Target, an Xcc1710-like domain-containing protein from Pseudomonadota: MKLTDDGITGANLVHSYARGQVRVAGEVIRGSCLISRDRLVRAWRPRSIAQLTEEDFEAVLALEPEIVVLGSGADQQFPDSRLLATLMSRGIGCEVMETGAACRTYNVLVSEDRRVVAALLLEDDEES

Starting binder, a nanobody (VHH): QVQLVESGGGLVQAGGSLRLSCAASGFISRIFLMRWYRQAPGKEREWVAAIGVLVGGTYYADSVKGRFTISRDNAKNTVYLQMNSLKPEDTAVYYCNVKAPLNRRSSADYWGQGTQVTVSA

A model of the two together, with the target as the first chain:
Amino acid sequence: MKLTDDGITGANLVHSYARGQVRVAGEVIRGSCLISRDRLVRAWRPRSIAQLTEEDFEAVLALEPEIVVLGSGADQQFPDSRLLATLMSRGIGCEVMETGAACRTYNVLVSEDRRVVAALLLEDDEES
Amino acid sequence: QVQLVESGGGLVQAGGSLRLSCAASGFISRIFLMRWYRQAPGKEREWVAAIGVLVGGTYYADSVKGRFTISRDNAKNTVYLQMNSLKPEDTAVYYCNVKAPLNRRSSADYWGQGTQVTVSA
Repeated sequence: MKLTDDGITGANLVHSYARGQVRVAGEVIRGSCLISRDRLVRAWRPRSIAQLTEEDFEAVLALEPEIVVLGSGADQQFPDSRLLATLMSRGIGCEVMETGAACRTYNVLVSEDRRVVAALLLEDDEES
Repeated sequence: QVQLVESGGGLVQAGGSLRLSCAASGFISRIFLMRWYRQAPGKEREWVAAIGVLVGGTYYADSVKGRFTISRDNAKNTVYLQMNSLKPEDTAVYYCNVKAPLNRRSSADYWGQGTQVTVSA
């Protein structure tokens, strides 16, 4: 049921997270993705923290976040500090955590009407 | 209505330490990110460190990594910058910055007035 004035009005919520996939808005996404209140980017390029580049963060910035919740995979892993410096210099918060925690944190923030992007790194499907 | 007050600056000899504080007051809404910047005479303001308010992740510019430590007191909306092994090139006015909600769909950057740090040879 969609309620227009209860403070939860059609936002993309992560319904479940499992190895190599995430369920959001009735859809299963396999592979790394970006999720915001009203956008899904289903094919985010990097598969791991080690693969992140400045270009990958341009896709994140295009969603105009005030805060990015970066899910680094099964374990918390921090990206190169120079990549995070780009976000920090633009005043965009970035919290790094394992992907399951990122999904939960994203749901809280988006439900509070905050401009949050979940940038989720997901493990390869072949590991299921 | 958001005010930031830095403190803890001063004159110190190279190799010494200082601890800066930035207290935020007048806030109505939660803060996501607290940052330190610095500006040396004749140079552009540069980012120094940041701390996330949710998980508390800490981030540093390469020039201070290993020497500076940022921390926060969530109950007081206060962030600290512990500066160790200070060098003359750390001499600058240090500013804190927060990003706080302005309304449901926007946020604003708020800056303190700065605190001077001078490191003598």

The site spanned the target's Gly93–Met97 strand, the helix bearing Leu84 and Met88, and charged residues including Glu66, Glu112, Asp113 and Arg114. Residues are numbered sequentially along each chain, without an antibody numbering scheme. All structures and all effects on binding, favorable or otherwise, were computed rather than measured. Each variant was built on and compared with the baseline, the best design up to that point, and was carried forward only if it replaced it.

## G52E/S106R

The G52E/S106R variant was predicted to bind the target less well. Binder Gly52 had only grazed target Glu95, and Ser106 target Arg115. Each substitution would bring like charges together, a plausible penalty, although no reliable pose was obtained.

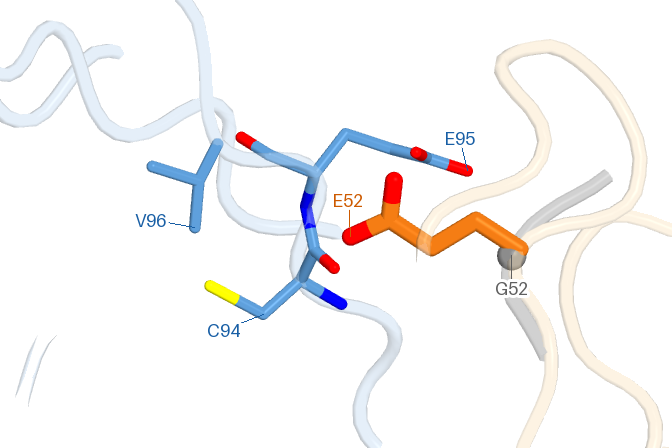
G52E overlaid on the baseline pose near target Cys94, Glu95 and Val96, with the old side chain gray, the new one orange and target residues blue. Dashes in these pictures mark polar contacts in a single prediction; a bond that most other predictions lack is treated as absent in the text.

## L33R/R104G

After L33R/R104G, the binder was expected to bind far more loosely. Its Leu33 had rested against target Met88, Gly91 and Gly93, while Arg104 formed a salt bridge with target Asp113. The variant could not be placed with confidence, but arginine may have crowded that uncharged patch, and glycine could not supply the salt bridge.

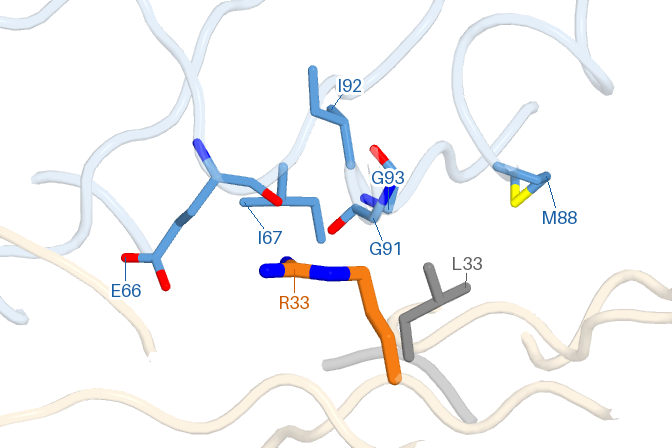
L33R overlaid on the baseline pose near target Met88, Gly91 and Gly93.

## F32W/L54A/Y59T

F32W/L54A/Y59T weakened modelled binding and left the pose uncertain. Binder Phe32 had lain against target Glu66 and Arg114, Leu54 against Glu95, and Tyr59 against Phe78, Leu84 and Met88. Shrinking the latter two side chains may have sacrificed packing, though the bulkier tryptophan could also have contributed.

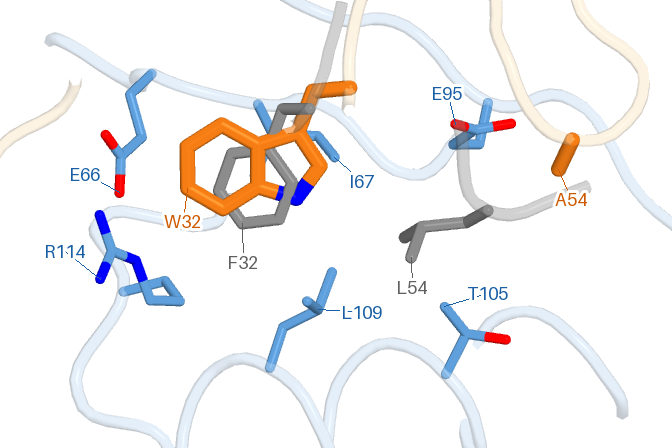
F32W and L54A near target Glu66, Glu95 and Arg114.

## R30P

R30P probably lowered affinity, according to the prediction. Arg30 in CDR1 had formed a salt bridge with target Glu112, despite lying close to the like-charged Arg114. Proline removes the charge and restricts the backbone, and either might explain why no dependable pose emerged.

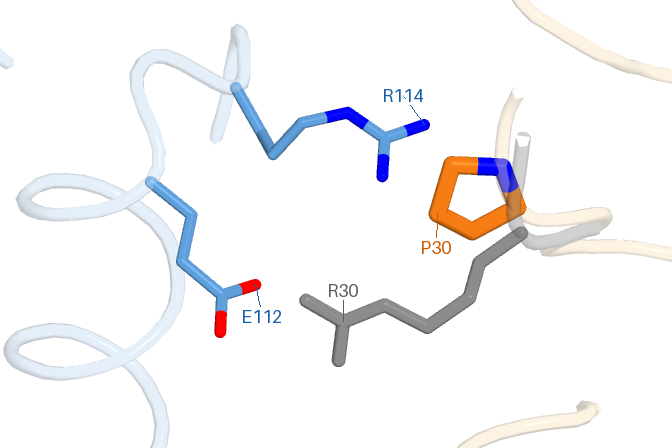
R30P overlaid on the baseline pose near target Glu112 and Arg114.

## R30Y/R35T

Against the baseline, R30Y/R35T was predicted to bind worse. Tyrosine could not reproduce the salt bridge from binder Arg30 to target Glu112, and threonine was probably too short to replace Arg35's hydrogen bond to the target Met88 backbone. The new contacts remained unresolved.

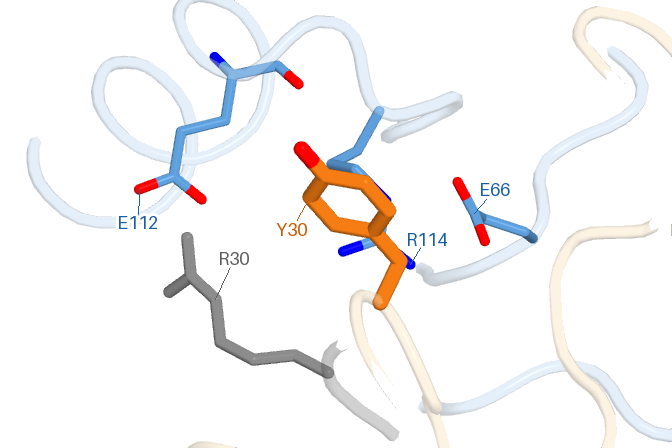
R30Y overlaid on the baseline pose near target Glu66, Glu112 and Arg114.

## S107G

S107G hurt computed binding. Ser107 in CDR3 had made only marginal contact with target Glu66, and the variant had no trustworthy pose, so the contacts explained little. Glycine may have made the loop too flexible.

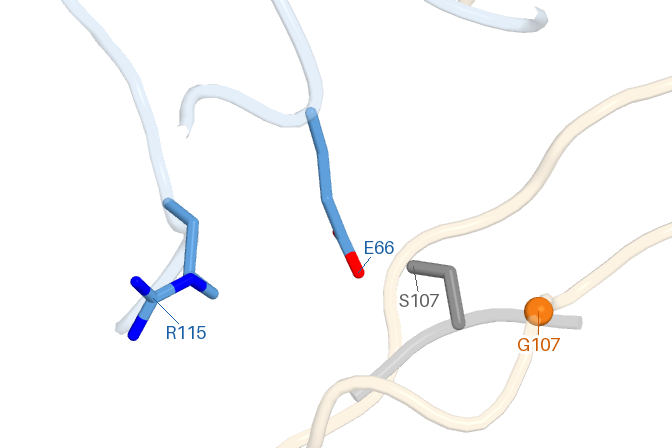
S107G near target Glu66 and Arg115.

## I28T/T58A/P101R

The I28T/T58A/P101R variant was expected to bind less well. Of these binder residues, only Pro101 had steadily touched the target, at Arg114. Arginine would put another positive charge there, but without a credible pose or separate variants, the cause stayed open.

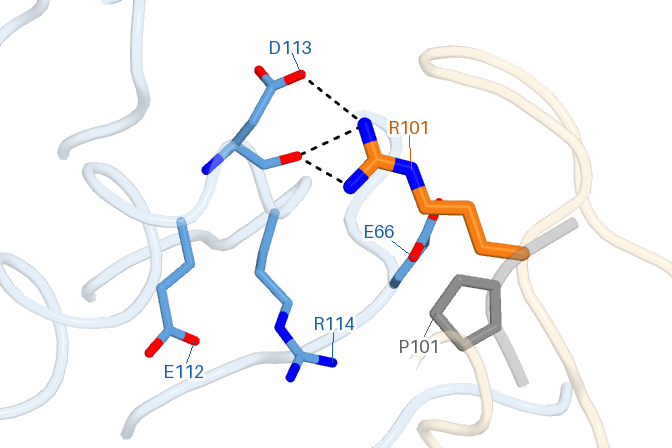
P101R near target Glu112, Asp113 and Arg114.

## F32L/R104L

After F32L/R104L, predicted binding was far looser, and the pose was indeterminate. The binder gave up the ring that had met target Glu66 and Arg114, and the charge that had paired with Asp113. Both replacements of Arg104 had now accompanied large losses, suggesting that its salt bridge mattered, although neither was tested alone.

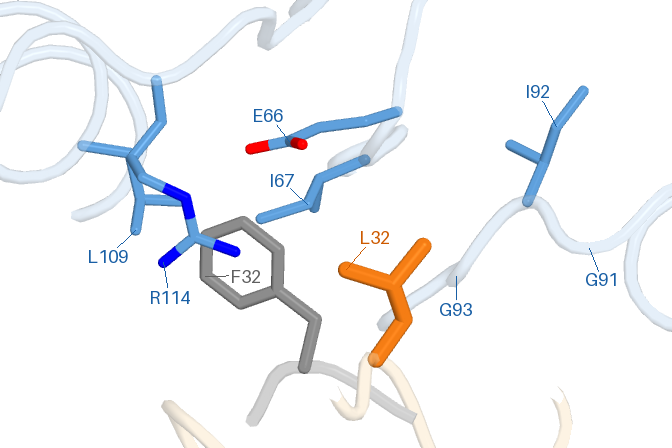
F32L near target Glu66, Leu109 and Arg114.

## L54A/G57D/Y59F

L54A/G57D/Y59F made the binder weaker in the model, with no well-defined pose. In CDR2, alanine offered less packing against target Glu95, aspartate brought a negative charge near that same residue, and phenylalanine lacked the hydroxyl with which Tyr59 presumably bonded to the target Cys94 backbone. Any of these could have been responsible.

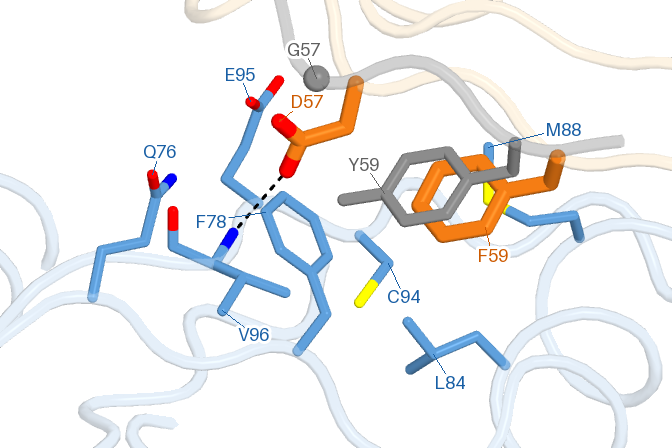
Y59F and G57D near target Phe78, Leu84, Cys94 and Glu95.

## L33D/V55N

L33D/V55N gave a predicted gain in affinity and became the baseline. Binder Asp33 gave up leucine's packing and only brushed target Gly93 and Cys94. Asn55 retained the backbone hydrogen bond to target Glu95 and, in place of valine's packing, added a bond to the Val96 backbone.

The pose also shifted. Binder Tyr59 gained packing and a hydrogen bond at target Val96, Tyr37 took over from Arg35 in bonding to the Met88 backbone, Phe32 left Glu66, and Arg30 escaped its unfavorable proximity to Arg114. The gain may have reflected this reseating, which could not be assigned to either substitution.

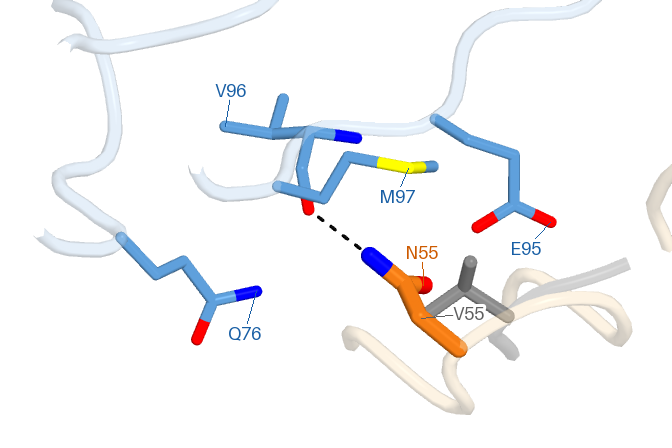
V55N near target Glu95, Val96 and Met97.

## L54I/N55V/S107Y

L54I/N55V/S107Y was predicted to bind better than the baseline and replaced it. Binder Ile54 kept its backbone bond to target Glu95 but lost leucine's packing there. The restored Val55 traded the Val96 bond for packing against target Glu95 and Met97. Tyr107 lost serine's side-chain bond to target Glu66, kept the backbone bond, and lay against Glu66, Ile67 and Arg114.

Elsewhere, binder Gly56 gained a backbone bond to target Glu95, and Phe32 reached Gly93 and Cys94. Isoleucine and valine are β-branched and favor extended backbones, which may have suited pairing with the target strand.

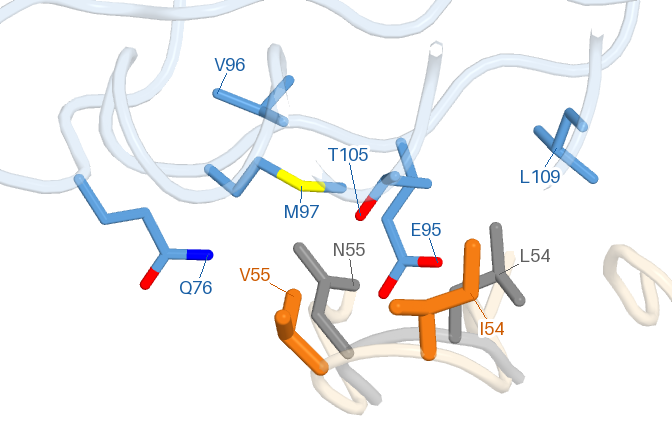
N55V and L54I near target Glu95, Met97 and Thr105.

## Y59K/D109K

Y59K/D109K severely hurt computed binding, and no convincing pose was found. Binder Tyr59 had covered target Phe78, Leu84, Glu95 and Val96 while bonding to the Val96 backbone, whereas Asp109 had scarcely reached target Gly91. Replacing a ring with lysine on this largely hydrophobic surface seemed the likelier cause.

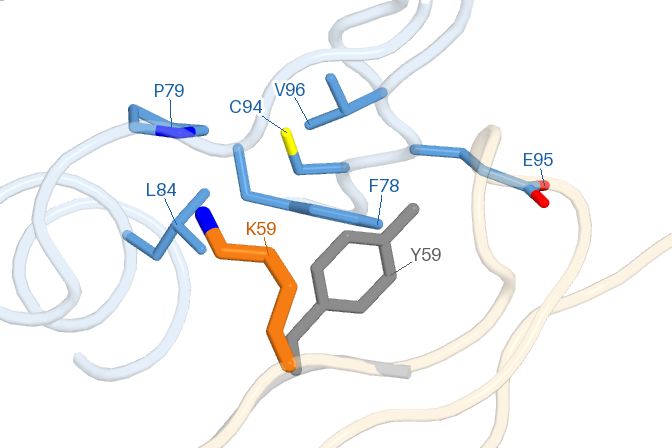
Y59K overlaid on the baseline pose near target Phe78, Leu84 and Val96.

## P101R/R105D

The P101R/R105D variant was expected to bind much less well. Binder Arg101 still packed against target Arg114 and gained a bond to the Glu112 backbone, but placed like charges together. Asp105 lost the packing and salt bridge that Arg105 had by then formed with target Asp113, and barely reached Arg115. Binder Tyr59, Lys99 and Tyr107 also lost some packing. Poorer charge matching probably contributed.

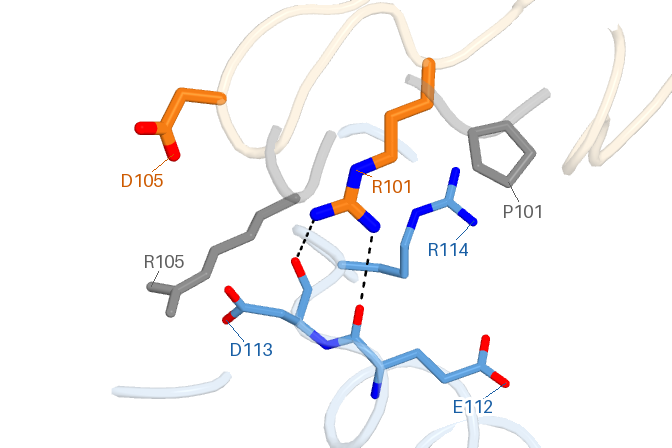
P101R and R105D near target Glu112, Asp113 and Arg114.

## K99W/Y107R

After K99W/Y107R, modelled binding was far looser. Binder Trp99 kept a bond to the target Gly91 backbone, but packed against Glu66, Ile67 and Gly91 instead of Ile92 and Gly93. Arg107 abandoned tyrosine's contacts around target Glu66 and bonded to the Arg90 and Gly91 backbones, while binder Arg105 lost its hold on Asp113. The tryptophan may have displaced its neighbor and disturbed CDR3.

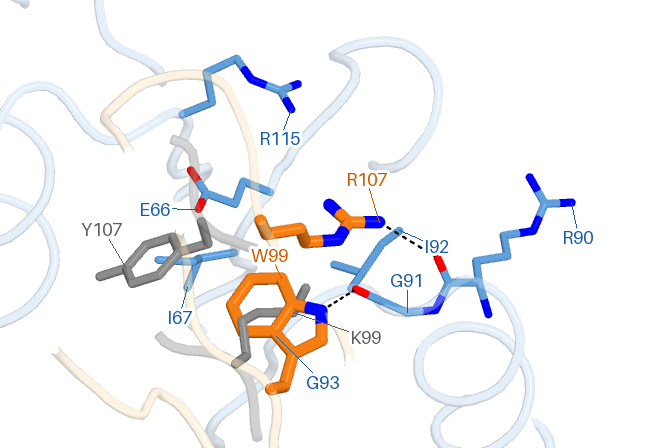
K99W and Y107R near target Glu66, Ile67, Arg90 and Gly91.

## Y107S

Y107S improved predicted binding and became the baseline. The restored serine gave up tyrosine's packing and backbone bond for a side-chain hydrogen bond to target Glu66. Binder Phe32 gained packing against target Val69 and Leu109, and Arg30 a backbone bond to Arg114, although Lys99 lost contact with Gly93. The smaller residue may have let CDR1 settle closer. This reversal suggested that the earlier triple substitution owed its gain to positions 54 and 55.

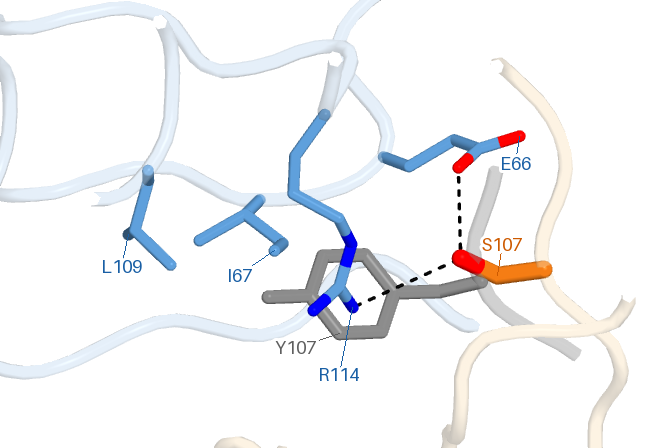
Y107S near target Glu66, Ile67, Leu109 and Arg114.

## The final design

The Y107S variant was the best design overall: QVQLVESGGGLVQAGGSLRLSCAASGFISRIFDMRWYRQAPGKEREWVAAIGVIVGGTYYADSVKGRFTISRDNAKNTVYLQMNSLKPEDTAVYYCNVKAPLNRRSSADYWGQGTQVTVSA

It differed from the start only by L33D/L54I, yet was predicted to bind far better, with moderate confidence in the modelled interface.

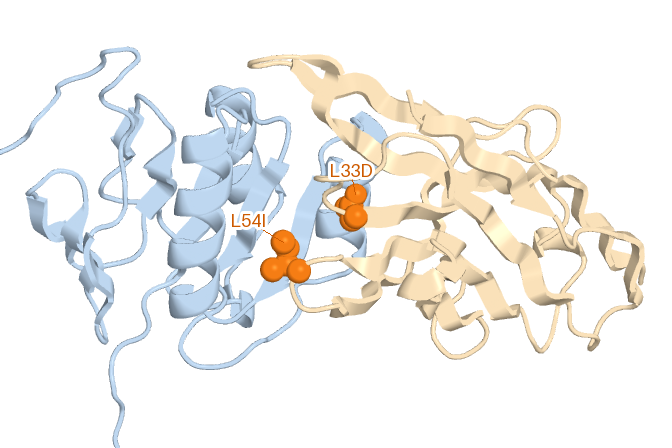
The final complex, with the target pale blue, the binder pale orange and side chains differing from the start as orange spheres.

The predictions favored a binder that gripped target Glu95 through the backbone of residues 53–56, with β-branched Ile54 and Val55 packing against target Thr105 and Met97, respectively. Aromatic residues flanked this pairing: Phe32 lay against target Ile67, Val69 and Leu109, Tyr59 against Phe78, Leu84 and Val96, and framework Tyr37 and Trp47 against Met88. In CDR3, the preferred design paired positive Arg104 with target Asp113, rested Pro101 on Arg114, bonded Lys99 to the Gly91 backbone and offered small, polar Ser107 to Glu66. Aspartate was accommodated at binder position 33, though it made no steady contact.

The predictions disfavored proline at binder position 30 and glycine or tyrosine at 107. Less certainly, because these substitutions came in combination, they argued against replacing Phe32, Tyr59 or Arg104, adding bulk at 99, and placing acidic side chains near target Glu95 or Asp113, or a further arginine beside target Arg114.